# Design review: a helical minibinder for a bacterial phosphoesterase

The target is a bacterial phosphoesterase, or possibly one domain of it, and the binder is a 63-residue protein with three helices. Every structure and binding outcome here is a computed prediction, with no measured affinity behind it.

Target sequence: MKLAIISDIHGSITALDQVLSRLDTWQPDHYLLLGDLLNHGPRNPVPEGYNPAAVAERLNELAPYIMAVRGNCDSEVDQMLLAFPITAPYNQLLVDGRRWFMSHGHLYRPDEVQLPADSVFLSGHSHVPVLERQGDQILMNPGSICFPRGELPASYGCYEAGVLSVKSCVDGRELLRLAL

Starting design: MTQAELRKRLIKIVGMLSDFSKNKQSEEAFDALYEMIDDFHEHVDNEEIKRTLYEMYDEVKNQ

The two are predicted to dock like this:
């Protein structure tokens, strides 16, 4: 199973087209979206290629293959624009016999949720990629495809064959890797 | 009206708001957009959506 993990799009069709172009040759089976999809937020600059309607149209083409959670910038208008549910504060998955917990990152911390050992804890929000073991959990943040913070470029996540990775939107290079 | 039809209308409205924020438009064009938003709310009974759309319109018109 191939999973794409994307977060913090903030309405940039330019950023979305770039990451989807990267993913086209890999052909993910499903897309996990960690929130902040259409709205740049009241205090962020307007991103390059800001076009929430175009982002909504492009995401709706993938709607049956998307699982999403609500980010702090996602509104009721955003839900109406999108053909898949975005209002859940979290989702849980069973992937290859392992528990995954996904949320945007503004409502839940890893130490606040009781999960089996070796669970994957997905979050976004910080716009900083994370991929590391912490205690008996695996923490992953794919970064933002639109507004990278810290030293790493805009990025997205991949899962295949028991391996998590974070890759650069700019050139596709692997930034972080972790075998489960 | 179906959710799919309402979604298409809303995408059109939001697309026009984005275009109007980037390109100068006549007062007649803004009036037509306002009427589209007004008509949309005849089909959607949600105060948050209603407030959000009119706030977006005001921000674009008054830029």
């Amino acid at each position: 199973m191939k999973l794409a993990i994307i977060s913090d799009i903030h309405g940039s069709i330019t950023a979305l087209d770039q990451v989807l172009s990267r993913l086209d040759t890999w052909q993910p089976d499903h897309y996990l979206l960690l929130g902040d999809l259409l709205n740049h937020g009241p205090r962020n600059p307007v991103p390059e290629g800001y076009n929430p309607a175009a982002v909504a149209e492009r995401l709706n083409e993938l709607a049956p293959y998307i699982m999403a959670v609500r980010g702090n910038c996602d509104s009721e208008v955003d839900q109406m624009l999108l053909a898949f549910p975005i209002t859940a504060p979290y989702n849980q998955l069973l992937v290859d016999g392992r528990r995954w917990f996904m949320s945007h990152g503004h409502l839940y911390r890893p130490d606040e949720v009781q999960l089996p050992a070796d669970s994957v804890f997905l979050s976004g929000h910080s716009h900083v990629p994370v991929l590391e073991r912490q205690g008996d959990q695996i923490l992953m943040n794919p970064g933002s495809i639109c507004f990278p913070r810290g030293e790493l470029p805009a990025s997205y996540g991949c899962y295949e064959a028991g391996v998590l990775s974070v890759k650069s939107c700019v050139d596709g290079r692997e930034l972080l890797r972790l075998a489960l | 009206m179906t959710q799919a039809e309402l979604r298409k209308r809303l995408i059109k409205i939001v697309g026009m708001l984005s275009d109007f924020s980037k390109n100068k438009q006549s007062e007649e064009a803004f009036d037509a957009l306002y009427e589209m938003i007004d008509d949309f709310h005849e089909h959607v009974d949600n105060e948050e959506i209603k407030r959000t759309l009119y706030e977006m319109y005001d921000e674009v018109k008054n830029q």

The binder's first helix runs across the site. Its R7 lies against target L81, L82 and A83, L10 against M80 and L81, I11 against E57 and L81, and V14 against A53 and L81. Further along, K22 hydrogen-bonds to the backbone of target Y50.

Binder F40, in helix 2, and V44, in the following loop, both meet target M80. From helix 3, I49 contacts target E76, V77 and M80, T52 contacts V77, and E48 sits beside the similarly charged E76.

Each candidate is built from the incumbent, the best design so far, and compared with it. Substitutions always refer to the binder.

## Around target E76 to A83

Following R7L, predicted binding is greatly reduced. Binder R7 lies along target L81, L82 and A83, whereas the leucine variant cannot be placed reliably on the target. Leucine keeps nonpolar bulk, so arginine's reach or its charged, hydrogen-bonding tip may be what is missing.

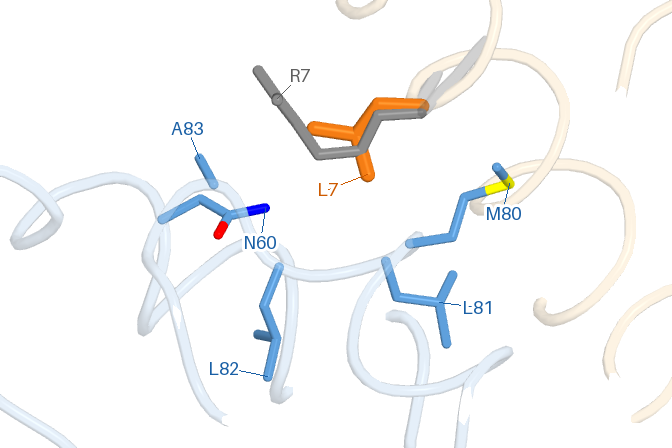
R7L overlaid on the earlier pose near target M80, L81, L82 and A83, with the old side chain gray, the new one orange and target residues blue. These views use one predicted model apiece and draw its polar contacts as dashes; the discussion ignores those that don't recur across predictions.

Swapped into the incumbent, L10F with K22E impairs predicted binding. The pose becomes uncertain, leaving no dependable new contacts to read. Phenylalanine may crowd target M80 and L81, and glutamate cannot donate a hydrogen bond to the Y50 backbone as lysine can. Either could be responsible.

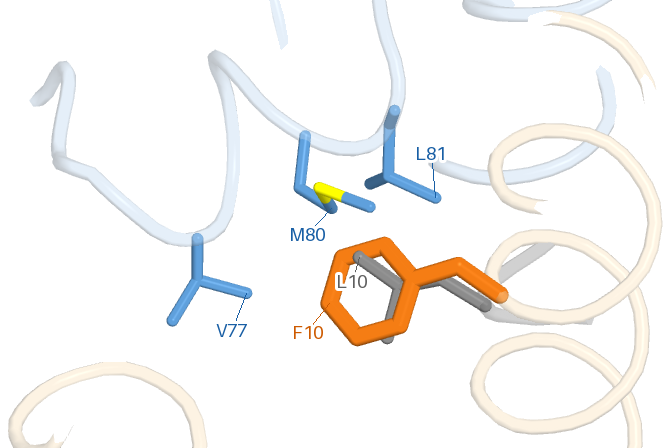
L10F beside target V77, M80 and L81.

The N46R and E48Y variant, set against the incumbent, is predicted to be a much weaker binder. In the incumbent, N46 grazes target E76 and E48 presses against it. Removing a like charge and adding an opposite one looks attractive on paper, yet no trustworthy pose emerges. The larger side chains may not fit this edge.

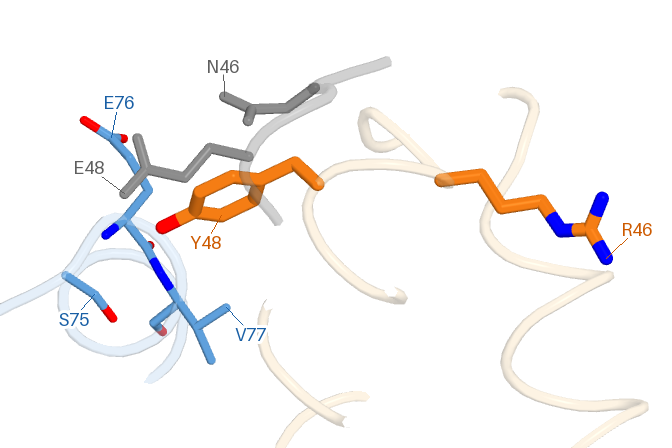
E48Y and N46R overlaid on the earlier pose near target S75, E76 and V77.

With R7W and I11R, computed binding drops sharply, and the binder has no well-defined position. Arginine at 11 could in principle pair with target E57, but it replaces an isoleucine that also covers L81, while tryptophan puts a rigid ring where flexible R7 lay. Their effects cannot be separated.

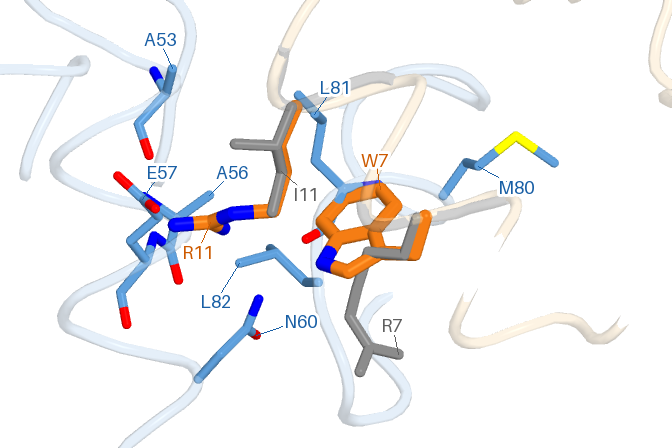
R7W and I11R overlaid on the earlier pose among target A53, E57, M80, L81 and L82.

Introducing R7S with F40Y severely impairs predicted binding, again without a reliable pose. Serine is probably too short to span target L81 to A83, and tyrosine adds a polar hydroxyl to the ring that meets M80. Every replacement of R7 so far fares badly, though only R7L tests it alone.

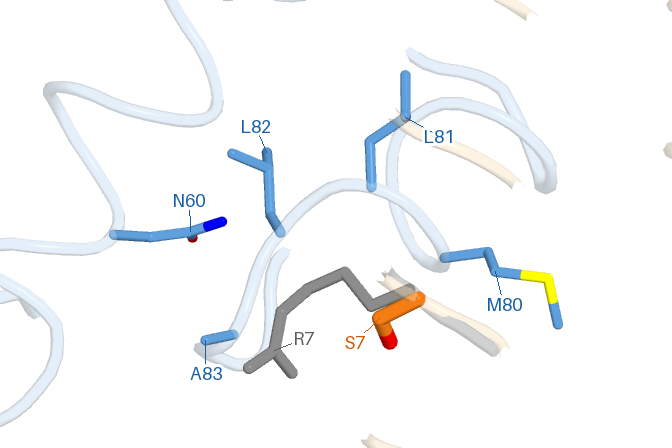
R7S overlaid on the earlier pose near target M80, L81, L82 and A83.

## The target's V46–Y50 loop and the binder's later helices

The K22L variant is predicted to be a stronger binder than the incumbent. It gives up the hydrogen bond to the target's Y50 backbone for only light contact with V46 and Y50. Elsewhere, binder L10 and L53 gain contact with target V77, and S18 with P52. The benefit may therefore come from a better seating of the whole binder. K22L is carried forward.

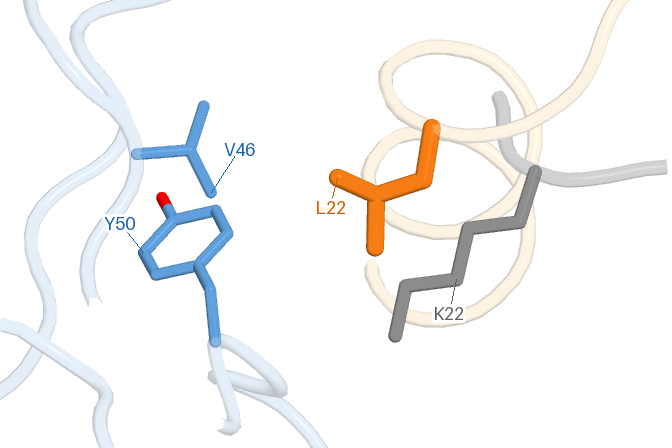
K22L beside target V46 and Y50.

Following E59I, predicted binding is reduced. Neither side chain at this helix 3 position holds a steady contact with the target, so the contacts do not explain the loss.

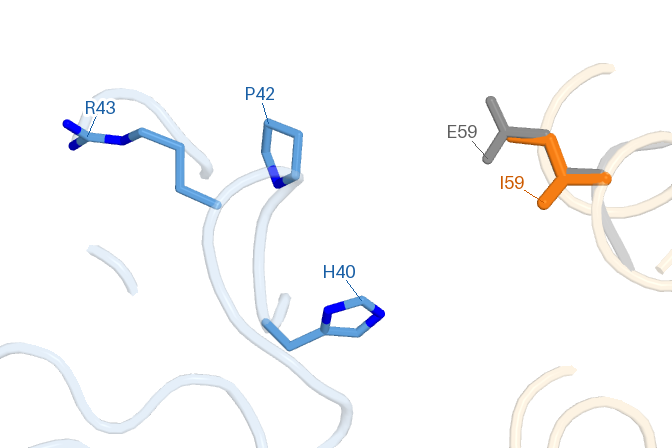
E59I with target H40, P42 and R43.

Placed in the incumbent, L6V with L22M greatly impairs modelled binding. Binder L6 rests on target M80 and L22 brushes V46 and Y50, but the variant's placement is unreliable. Valine is shorter and less suited to a helix, and methionine is more flexible than leucine. Neither is tested alone.

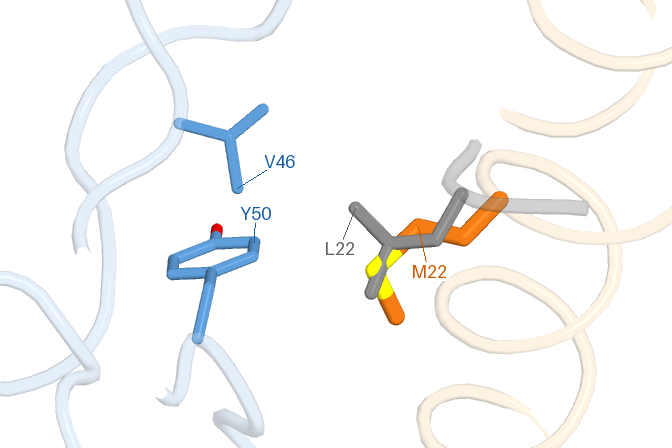
L22M beside target V46 and Y50.

The F40L and E59D variant is a weaker predicted binder than the incumbent. Leucine loses the ring's contact with target M80, while position 59 still makes no lasting contact. Binder L10 also loses target V77 and L81, and R7 loses a hydrogen bond it makes to the M80 backbone in the incumbent. This suggests that F40 helps seat helix 1, although E59D may contribute.

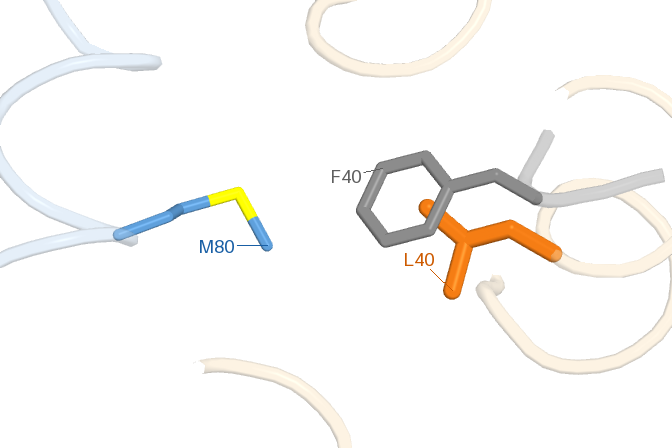
F40L beside target M80.

## The central patch and its surroundings

Following L6N and I11H, predicted binding is essentially unaltered. Asparagine still rests on target M80. Histidine trades isoleucine's contacts with E57 and L81 for packing on A53 and a hydrogen bond to its backbone, and binder R7 gains a hydrogen bond to the L81 backbone. The polar gains may offset the lost nonpolar packing. The incumbent stays.

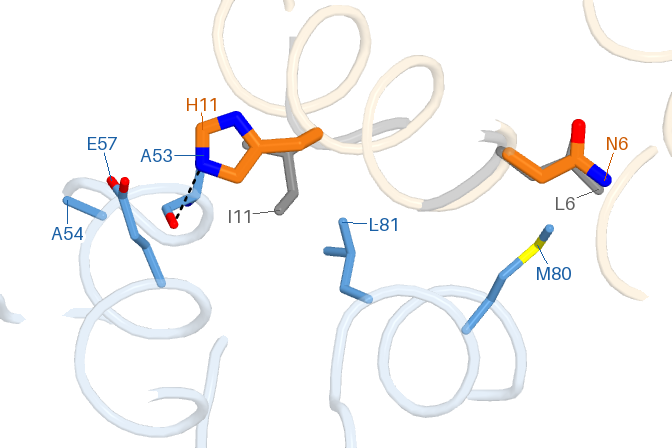
I11H and L6N near target A53, E57, M80 and L81.

Swapped into the incumbent, M56S weakens predicted binding. Neither residue steadily touches the target, but binder S18 loses its contact with target P52. The effect looks indirect, perhaps because serine supports the helix or the bundle less well.

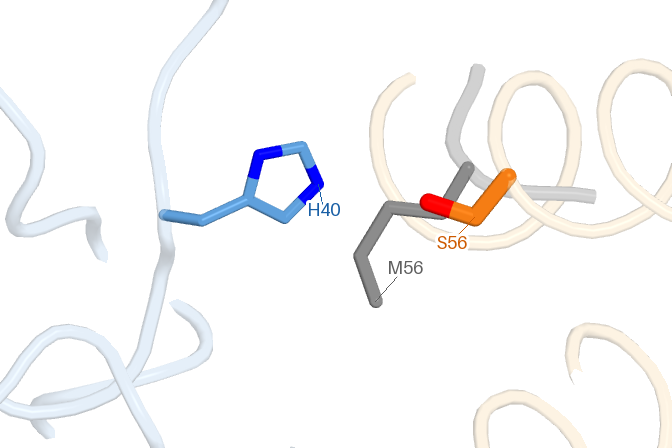
M56S with target H40.

The L10A and N46S variant, set against the incumbent, is predicted to be a much stronger binder. Alanine keeps contact with target M80 and L81 but gives up V77. Serine no longer grazes E76, and binder R7 loses its hydrogen bond to the M80 backbone.

These losses do not themselves explain the gain. A small, helix-favoring residue at 10 may let the surfaces fit more comfortably, consistent with the poorer result for the pair containing L10F. Serine could equally help the loop, so the credit stays with the pair, and both are carried forward.

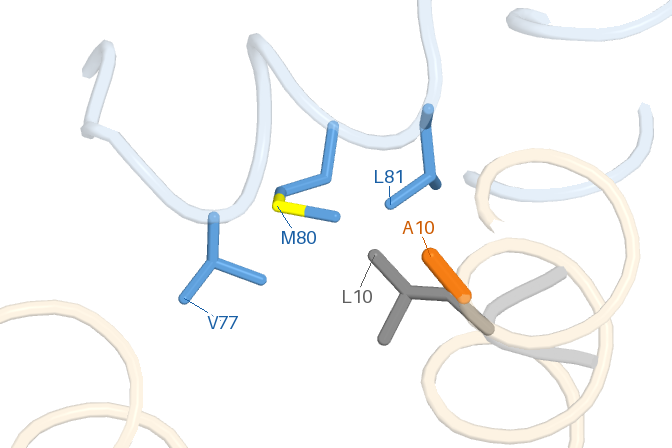
L10A beside target V77, M80 and L81.

With A29D and Y34K, predicted binding is enhanced. Neither helix 2 position has a steady target contact before or after, yet binder M56 now reaches target V77. The new charges may subtly alter how the bundle sits, though the contacts cannot establish this. Both join the incumbent.

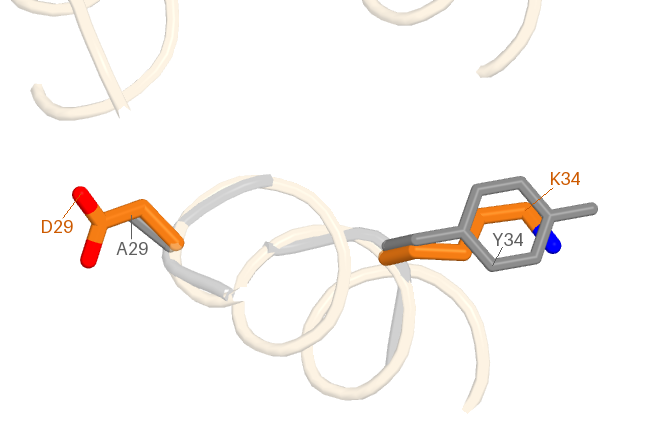
A29D and Y34K, with no target residue close enough to be drawn.

## The surface at target V77

Introducing L53K severely impairs predicted binding. Binder L53 lies against target V77, and with lysine there the model finds no convincing pose. A charge probably suits this nonpolar contact poorly and may also disturb the binder's own packing.

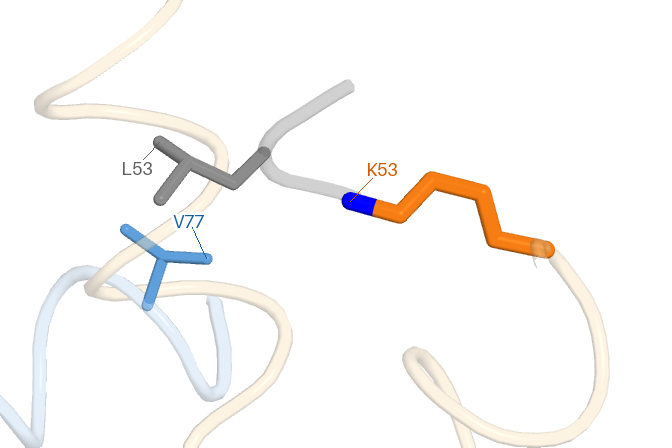
L53K overlaid on the earlier pose beside target V77.

The V14I and K61R variant is a weaker predicted binder than the incumbent. Isoleucine keeps valine's contact with target L81 and adds V77, while binder M56 loses V77. Position 61 makes no steady contact in either form. The extra methyl group may nudge helix 3 aside, but K61R cannot be ruled out.

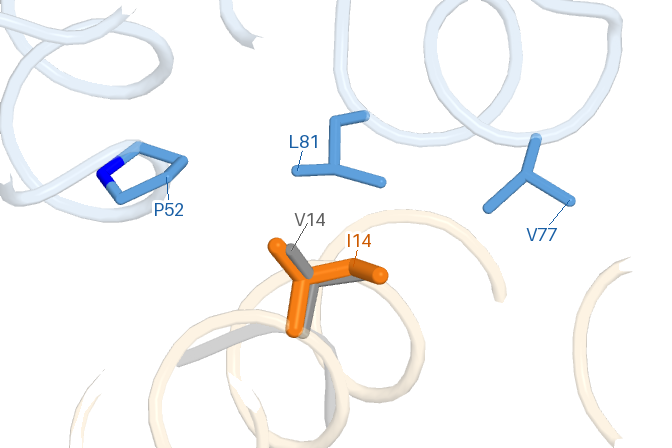
V14I among target P52, V77 and L81.

## The assembled interface

The best design overall carries L10A, K22L, A29D, Y34K and N46S. It is predicted to bind much better than the starting design, and its interface is modelled with confidence.

Final design: MTQAELRKRAIKIVGMLSDFSLNKQSEEDFDALKEMIDDFHEHVDSEEIKRTLYEMYDEVKNQ

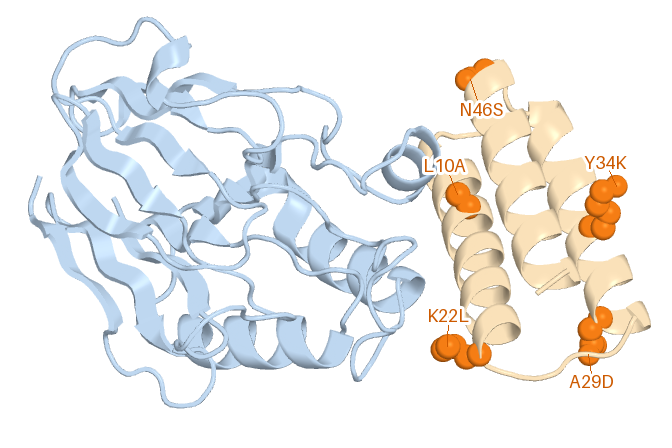
The whole final complex, with the target pale blue, the binder pale orange and side chains that differ from the start as orange spheres.

The predictions favor a mostly nonpolar face fitted around target V77, M80 and L81. Binder L6, A10, F40, V44 and I49 surround M80, while R7, A10, I11 and V14 cover L81. From helix 3, T52, L53 and M56 meet V77. Along helix 1, I11 also reaches target A53, A56 and E57, S18 meets P52, and L22 meets V46.

Single substitutions support arginine at binder position 7, leucine over lysine at 22 and 53, methionine over serine at 56, and glutamate over isoleucine at 59. Paired substitutions suggest, less firmly, small side chains at 10 and 46, phenylalanine at 40, valine at 14, and charged residues at 29 and 34. Positions 6 and 11 tolerate asparagine and histidine together.

The predictions argue against replacing R7, putting a charge at 53 against target V77, or adding bulk at 10 and 14. They also discourage the large arginine and tyrosine pair beside target E76, even though the like charge of binder E48 remains there. Above all they favor good overall fit, since an added contact or hydrogen bond does not reliably improve predicted binding.